An arginine on a loop of the target sits beside a patch of nonpolar side chains, offering a binder both a positive charge and a long flank to lean against. The target is acylphosphatase from an uncultured Oscillibacter species, and the binder is a helical minibinder of 66 residues. All structures and outcomes here are computed, and none is measured.

Target sequence: MYLFQWLKNGGRQPDVRVPKGPPTPPGRRRYRFYGHVQFVGFRYEAKITVRQLGLTGWAQNQDDGTVIVEIEGETARIDKFLRVMRAVPRFEITEIWTEDLPLSGTETSFEVIG

Starting binder: MTNDEIIEILEKAAKALDDEMKKLEDKADSLDPNSPEYKEIMKKLGKMYQTMMDIIFEIVDRRDAQ

Predicted structure:
């Protein structure tokens, strides 16, 4: 709750913290996160993380209590996104379903939906 | 000190910081949002949220470098 308010109120300016190494191919991935992930700032942390990694897409709460995050960009950066979100102690992620999707090429930003 | 040992210290620090943040959030819930006490706690929490983000990215960056 308070983390969510802090993030909405202009929290830390994002730094670009991309993986080292050769560029990896672009991809698009859907994650469905299970656990304590709604109403704890998850979607806004996802937005901050995606911006630091230079990715695009969206995040949306689901009626079943899960959060879907769809992100597109360099595959190594998509992999790092997951490692960052799993490392946040508060989110208590219990299960993640992953699906590779075709590239969309339609987004210029990352949006929190709902 | 090895990279793994540093990561373990950072993970413990992140957990401890999260526990302290929860205590301050609970205290803030009992206060008048217009009070000086509430405003001071929210200022502390803002700094603690920033520190948490730095710790998380450092952990991940160190894991990626292995």
């Amino acid at each position: 709750m308070y983390l969510f308010q802090w993030l909405k109120n202009g929290g830390r300016q994002p730094d670009v913290r991309v993986p080292k190494g050769p560029p990896t191919p672009p991809g698009r991935r859907r994650y469905r996160f299970y656990g304590h992930v709604q109403f704890v700032g998850f979607r806004y942390e996802a937005k901050i993380t995606v911006r630091q990694l230079g990715l695009t897409g969206w995040a949306q709460n689901q009626d079943d209590g899960t959060v879907i995050v769809e992100i597109e960009g360099e595959t190594a950066r998509i992999d790092k996104f997951l490692r960052v979100m799993r490392a946040v102690p508060r989110f208590e992620i219990t299960e993640i379903w992953t699906e590779d999707l075709p590239l969309s090429g339609t987004e210029t930003s990352f949006e929190v939906i709902g | 000190m090895t990279n793994d040992e540093i990561i373990e210290i950072l993970e413990k620090a992140a957990k401890a910081l999260d526990d302290e943040m929860k205590k301050l959030e609970d205290k803030a819930d009992s206060l008048d949002p217009n009070s000086p006490e509430y405003k001071e706690i929210m200022k502390k929490l803002g700094k603690m949220y920033q520190t948490m983000m730095d710790i998380i990215f450092e952990i991940v960056d160190r894991r990626d470098a292995q």

That arginine is R17. From binder helix 2, F57 lies against target R17, Q52 and V84, while E58, D61 and D64 form salt bridges among target R17, K80 and R83. Binder helix 1 reaches target P89, R90 and Y2. Each candidate is made from, and compared with, the reference: the best design so far, initially the starting binder.

## Candidate 1: D18N, F57M

The prediction flags D18N with F57M as a possible affinity loss. Binder N18 stays against target P89 and R90 but lacks the charge for the R90 salt bridge. M57 keeps the phenylalanine's partners with a more flexible side chain, and binder E25 and D29 lose target Y2. Neither substitution can be blamed alone.

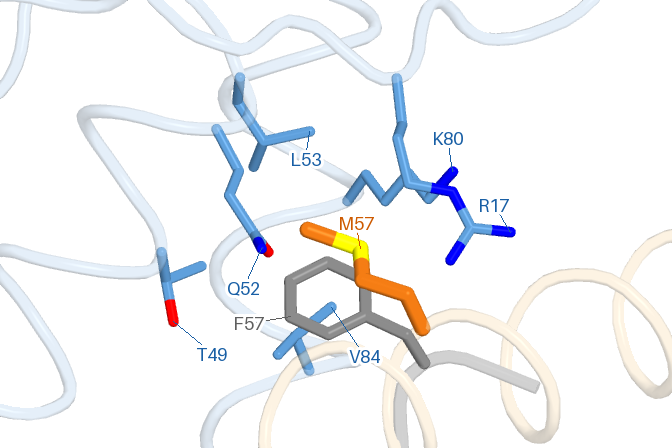
F57M among target R17, Q52 and V84, with the old side chain gray, the new one orange and target residues blue. These views use one predicted model apiece and draw its polar contacts as dashes; the text follows the consensus of the predictions, so the two can differ.

## Candidate 2: E25V, E58A

Once E25V and E58A are introduced, the predicted interaction persists about unaltered. Binder position 25 exchanges target Y2 and R90 for L3, and A58 gives up the salt bridge to target R17. Both glutamates look dispensable, although new contacts elsewhere may compensate. The reference stays.

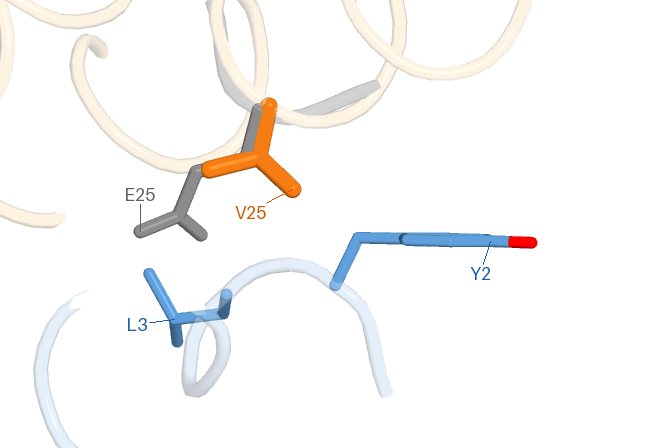
E25V near target Y2 and L3, with the old binder laid onto the new pose.

## Candidate 3: D61N, D64S

The expected effect of D61N and D64S on affinity is strongly detrimental. In the reference, binder D61 pairs with target R17 and K80, and D64 with R83. With both charges removed, the binder cannot be placed reliably, suggesting that this basic patch needs at least one of these acids.

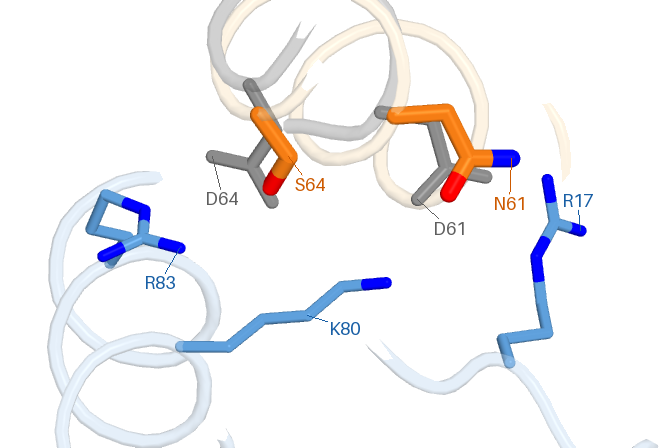
D61N and D64S laid onto the earlier pose, beside target R17, K80 and R83.

## Candidate 4: D18W, A28Q, M42W

The D18W, A28Q, M42W variant is predicted to bind about as well as the reference. Binder W18 rests on target P89 and R90 without a salt bridge, Q28 keeps target Y2, and W42 switches from Y2 to W6. These positions appear to have room for bulk without profiting from it.

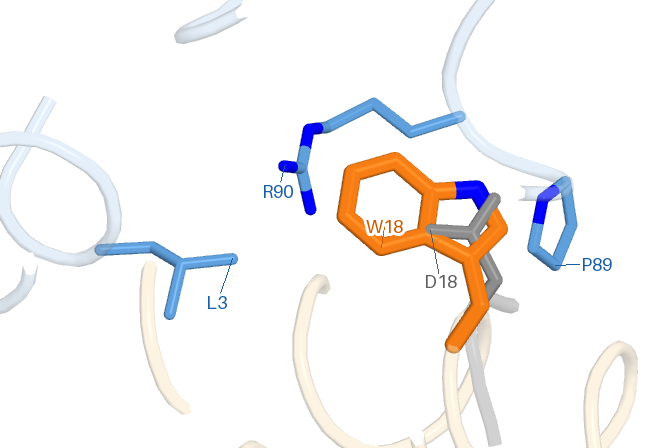
D18W with target L3, P89 and R90.

## Candidate 5: M21L, E58Q, D61P

Calculations indicate that M21L, E58Q and D61P strongly disfavor complex formation, and no dependable arrangement emerges. Binder M21 only grazes target R90 in the reference, whereas E58 and D61 both pair with target R17. Besides removing a charge, proline lacks the backbone hydrogen a helix needs and may distort helix 2.

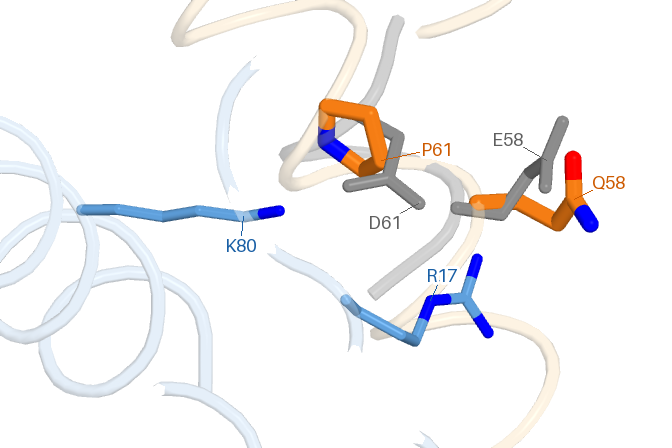
D61P and E58Q laid onto the earlier pose, near target R17 and K80.

## Candidate 6: K22E, E25S, F57R

For K22E, E25S and F57R, the computed binding verdict is unfavorable. The binder shifts, and R57 leaves the phenylalanine's site to touch target V16 and pair with E45. Binder E22 and S25 hold nothing steadily. The new salt bridge apparently cannot repay the lost contacts.

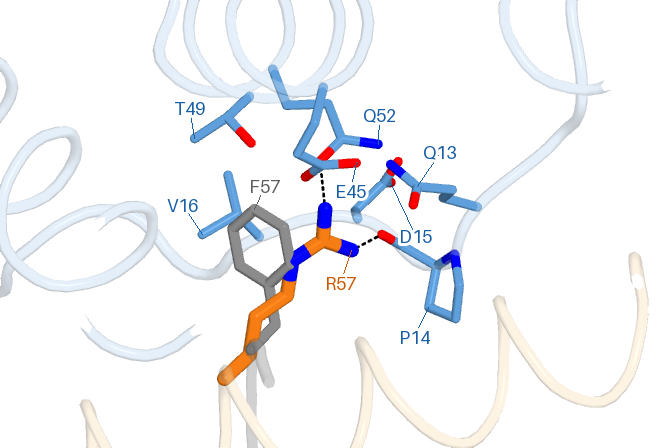
F57R with target V16, E45, T49 and Q52.

## Candidate 7: D18T, F57M

The prediction flags D18T with F57M as possibly making no difference to affinity. Binder T18 only brushes target P89 and R90. In a shifted pose, however, M57 adds target L53, and binder M53 gains target I48 and V88. This extra nonpolar contact may explain why F57M fares better here than in candidate 1.

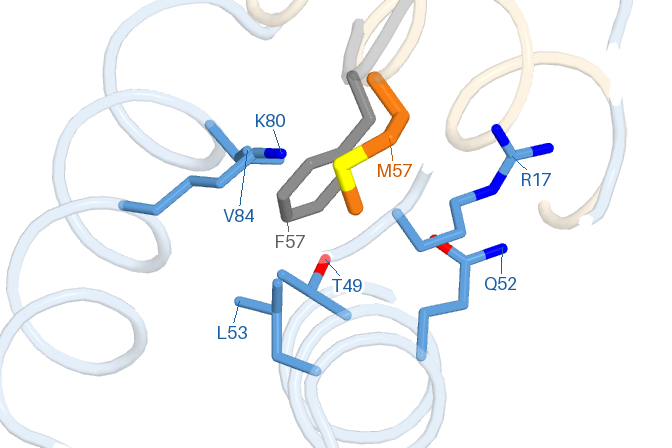
F57M among target R17, Q52, L53 and V84, with the old binder laid onto the new pose.

## Candidate 8: D29W, Y49L, F57Q

Once D29W, Y49L and F57Q are introduced, the modelled interaction weakens greatly. The pose moves, with binder W29 against target M1 and Y2, and L49 trading Y2 and L3 for L7 and R12 while keeping W6. Q57 loses target V84 and merely skims its neighbors, so a polar amide may be a poor replacement for the ring.

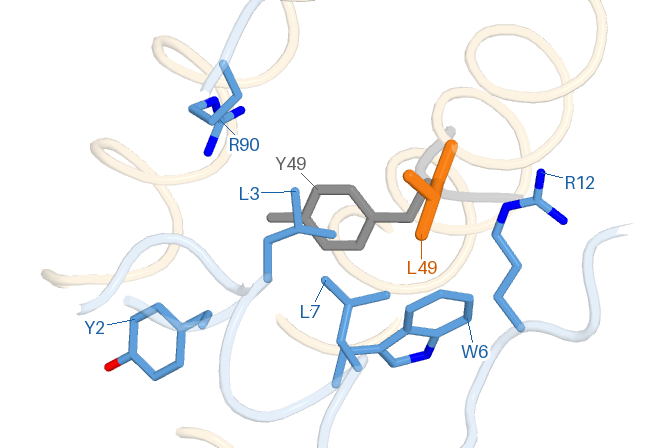
Y49L with target Y2, L3, W6, L7 and R12.

## Candidate 9: D54N, F57Q

The expected effect of D54N and F57Q on affinity is strongly detrimental. Binder position 54 has no steady partner before or after, while Q57 retains target R17 but loses Q52 and V84. This points toward F57Q, although the charge lost at 54 could contribute.

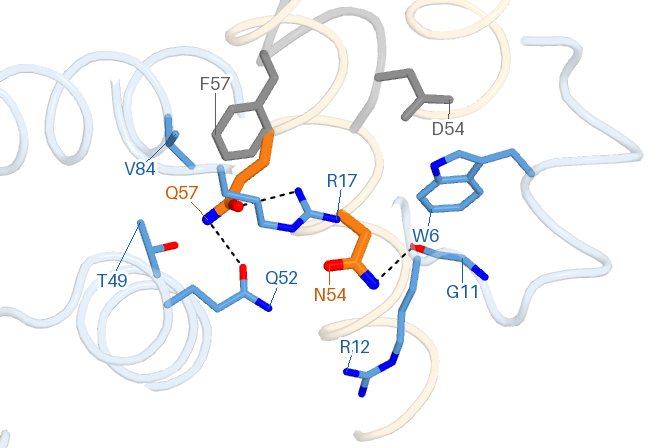
F57Q and D54N with target W6, R17, Q52 and V84.

## Candidate 10: D18N, G46K, D54S

The D18N, G46K, D54S variant is predicted to bind about as well as the reference. As the pose shifts, binder S54 meets target W6 and hydrogen-bonds to the G11 backbone, while K46 finds no lasting partner. The salt bridge from position 18 to target R90 goes, as do some contacts with Y2, so gains and losses may cancel.

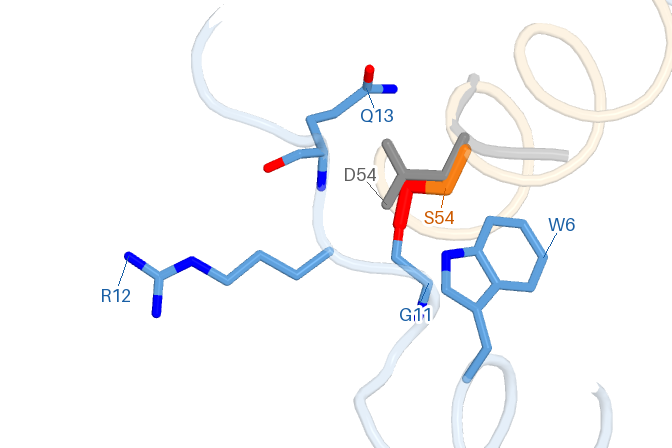
D54S near target W6 and G11, with the old binder laid onto the new pose.

## Candidate 11: D18N, M42G

Calculations indicate that D18N with M42G is roughly neutral toward complex formation. Binder N18 keeps only target P89, and G42 and D29 let go of target Y2. Neither those Y2 contacts nor the charge at 18 seems essential, making D18N alone an unlikely explanation for candidate 1.

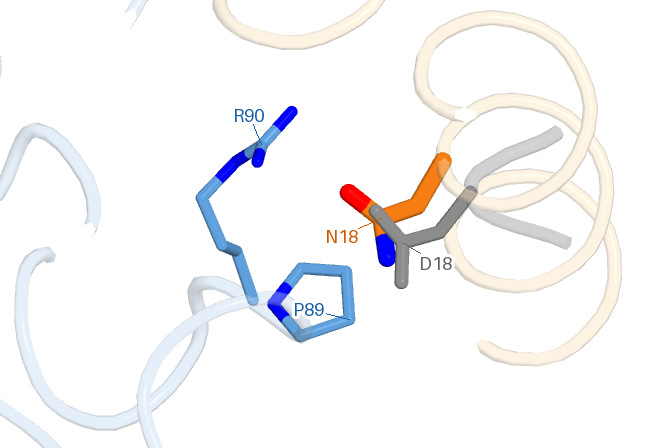
D18N beside target P89 and R90.

## Candidate 12: E58W, V60F

For E58W and V60F, the computed binding verdict is strongly unfavorable, with no trustworthy placement of the binder. In the reference, binder V60 nestles among target K80, R83 and V84, where phenylalanine may not fit. Losing E58's bridge to target R17 is tolerated in candidate 2, so added bulk at either position is the likelier problem.

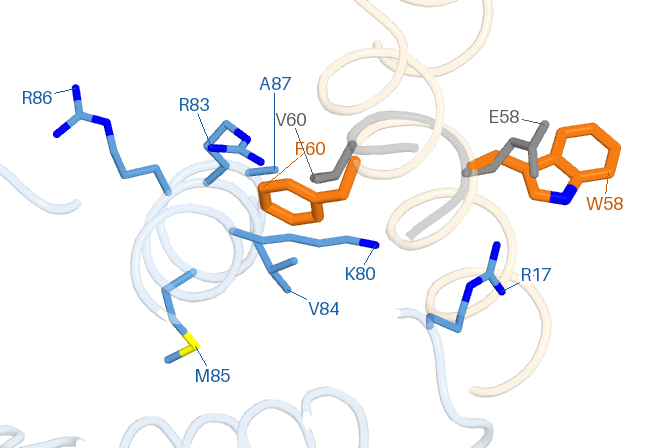
V60F and E58W laid onto the earlier pose, near target R17, K80, R83 and V84.

## Candidate 13: F57Q, D64E

The prediction flags F57Q with D64E as a possible large affinity loss, and the bound geometry is uncertain. Binder E64 keeps the charge that pairs with target R83 in the reference, though on a longer side chain. Given candidates 8 and 9, removing the ring from target Q52 and V84 is the stronger suspect.

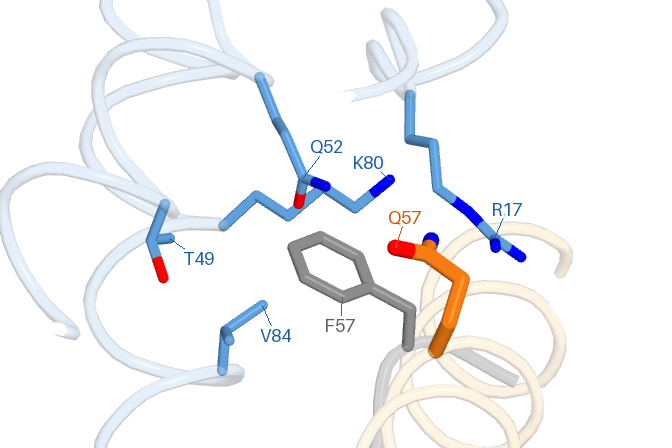
F57Q laid onto the earlier pose, among target R17, Q52 and V84.

## Candidate 14: E58Q, D61F

Once E58Q and D61F are introduced, the predicted interaction remains much the same. The salt bridges to target R17 and K80 disappear, and binder F57 loses R17 and Q52, but F61 now lies against R17. An aromatic face can suit arginine and may stand in for the acid. Since candidate 5 shares E58Q, its loss probably involves more than charge.

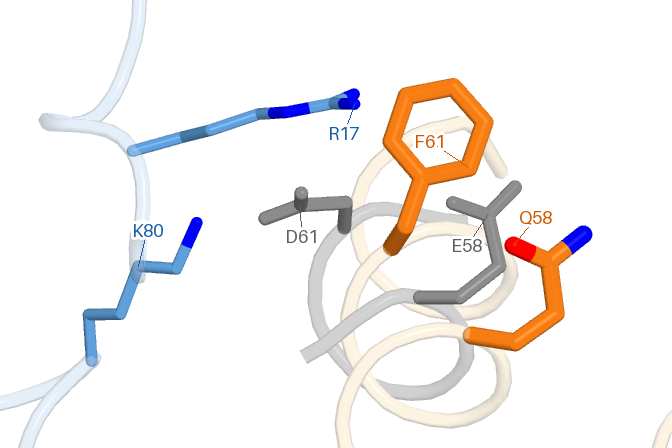
D61F and E58Q with target R17 and K80.

## Candidate 15: D18W, M52F, F57Q

The expected effect of D18W, M52F and F57Q on affinity is strongly detrimental. The complex is too uncertain to read new contacts from. F52 might crowd target P89, which binder M52 touches, but D18W is tolerated in candidate 4, and F57Q again accompanies a large loss.

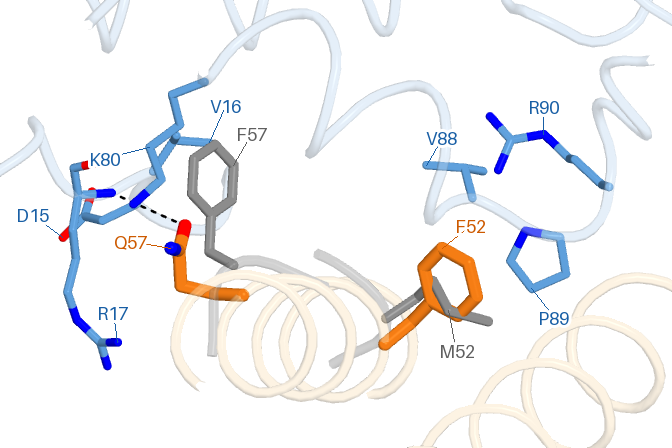
F57Q and M52F with target R17, K80, V88 and P89.

## Candidate 16: K22Q, A28V, F57Q

The K22Q, A28V, F57Q variant is predicted to be a far worse binder than the reference, and it finds no convincing position. In the reference, binder K22 hardly reaches target R90, and A28 touches target Y2 from a position that accepts glutamine. The missing ring at 57 is again the simplest explanation.

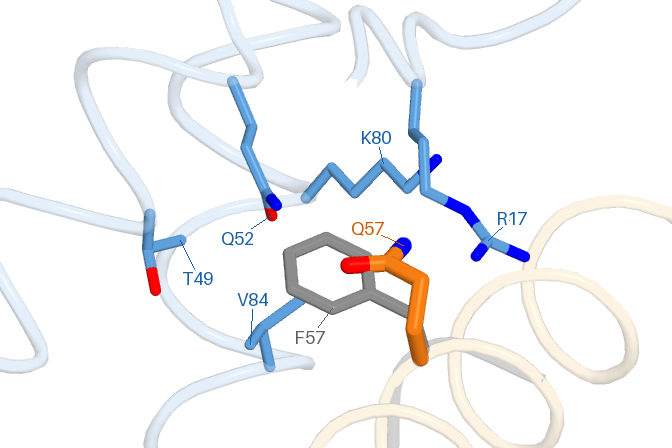
F57Q laid onto the earlier pose, with target R17, T49, Q52, K80 and V84.

## Candidate 17: E25I, D54Q

Calculations indicate that E25I with D54Q favors complex formation. Binder position 25 leaves target Y2 and R90 for V40, a good nonpolar match for isoleucine, while the previously unengaged position 54 now brushes target R17. The binder resettles: D18 hydrogen-bonds to the target R90 backbone, M21 meets R90, Y49 reaches G41, and D29 and M42 release Y2. The gain may come from this whole rearrangement. Both substitutions carry forward into the new reference.

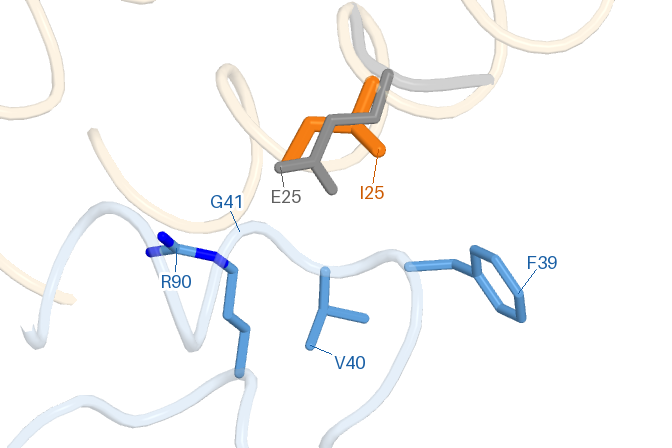
E25I near target F39, V40, G41 and R90, with the old binder laid onto the new pose.

## Candidate 18: M21I, I56V, E58D

For M21I, I56V and E58D, the computed binding verdict is favorable. Binder I21 keeps target R90, V56 keeps V84, A87 and V88, and the shorter D58 loses the R17 salt bridge. These contacts do not explain the gain. More compact side chains may let the helices settle closer, since binder A14, Y49 and M52 gain target P89, R90 and E45, respectively. This candidate becomes the reference.

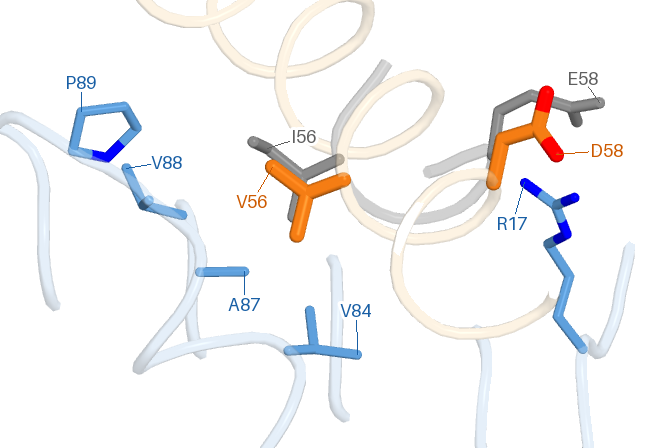
I56V and E58D with target R17, V84, A87 and V88.

## Candidate 19: M42E, F57M

The prediction flags M42E with F57M as possibly leaving affinity unchanged. Binder position 42 has no steady target partner in either form. M57 keeps target R17, Q52, L53, K80 and V84 but loses T49, which binder M53 picks up as the pose shifts. Methionine appears to fill the site adequately, and the reference stays.

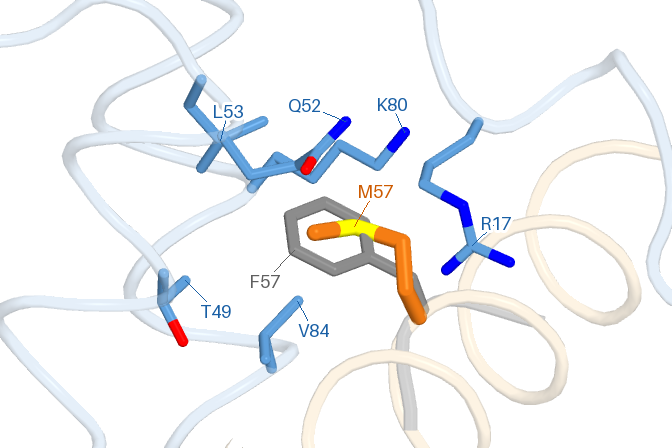
F57M among target R17, T49, Q52, L53, K80 and V84, with the old binder laid onto the new pose.

## The resulting design

The best design is candidate 18, which carries M21I, E25I, D54Q, I56V and E58D and is predicted to bind far better than the start.

Final binder: MTNDEIIEILEKAAKALDDEIKKLIDKADSLDPNSPEYKEIMKKLGKMYQTMMQIVFDIVDRRDAQ

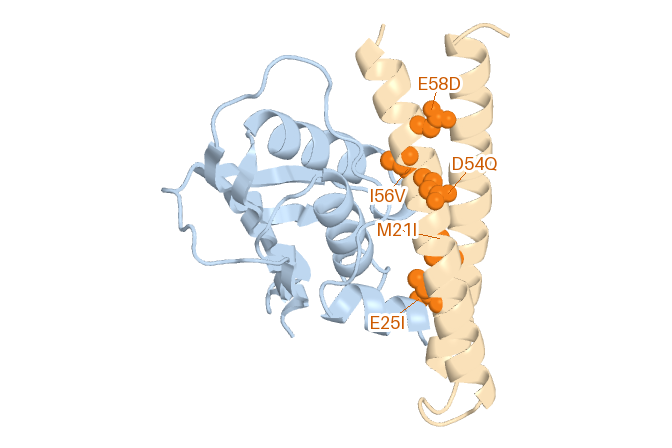
The whole final complex, with the target pale blue, the binder pale orange and side chains that differ from the start as orange spheres.

The predictions favor a large nonpolar side chain at binder position 57, set among target R17, T49, Q52, L53, K80 and V84. Phenylalanine serves, and methionine can match it in some combinations. Beside it, compact valines at 56 and 60 cover the target surface from K80 to V88, while binder Y49, Q50, M52 and M53 cover the stretch from G41 to I48.

Binder D61 and D64 meet the positive charges of target R17, K80 and R83. The acid at 58 appears optional and phenylalanine is tolerated at 61, while the role of D64 is never isolated. On helix 1, the favored design puts isoleucines at 21 and 25 against target R90 and V40. Binder D18 also holds R90, though that position accepts varied side chains, and contacts with target Y2 can be given up.

The predictions argue most consistently against glutamine at 57, which accompanies a large loss every time. On thinner evidence, always from combined substitutions, they also disfavor arginine at 57, proline at 61, bulky aromatics at 58 and 60 together, and removing the acids at 61 and 64 at once.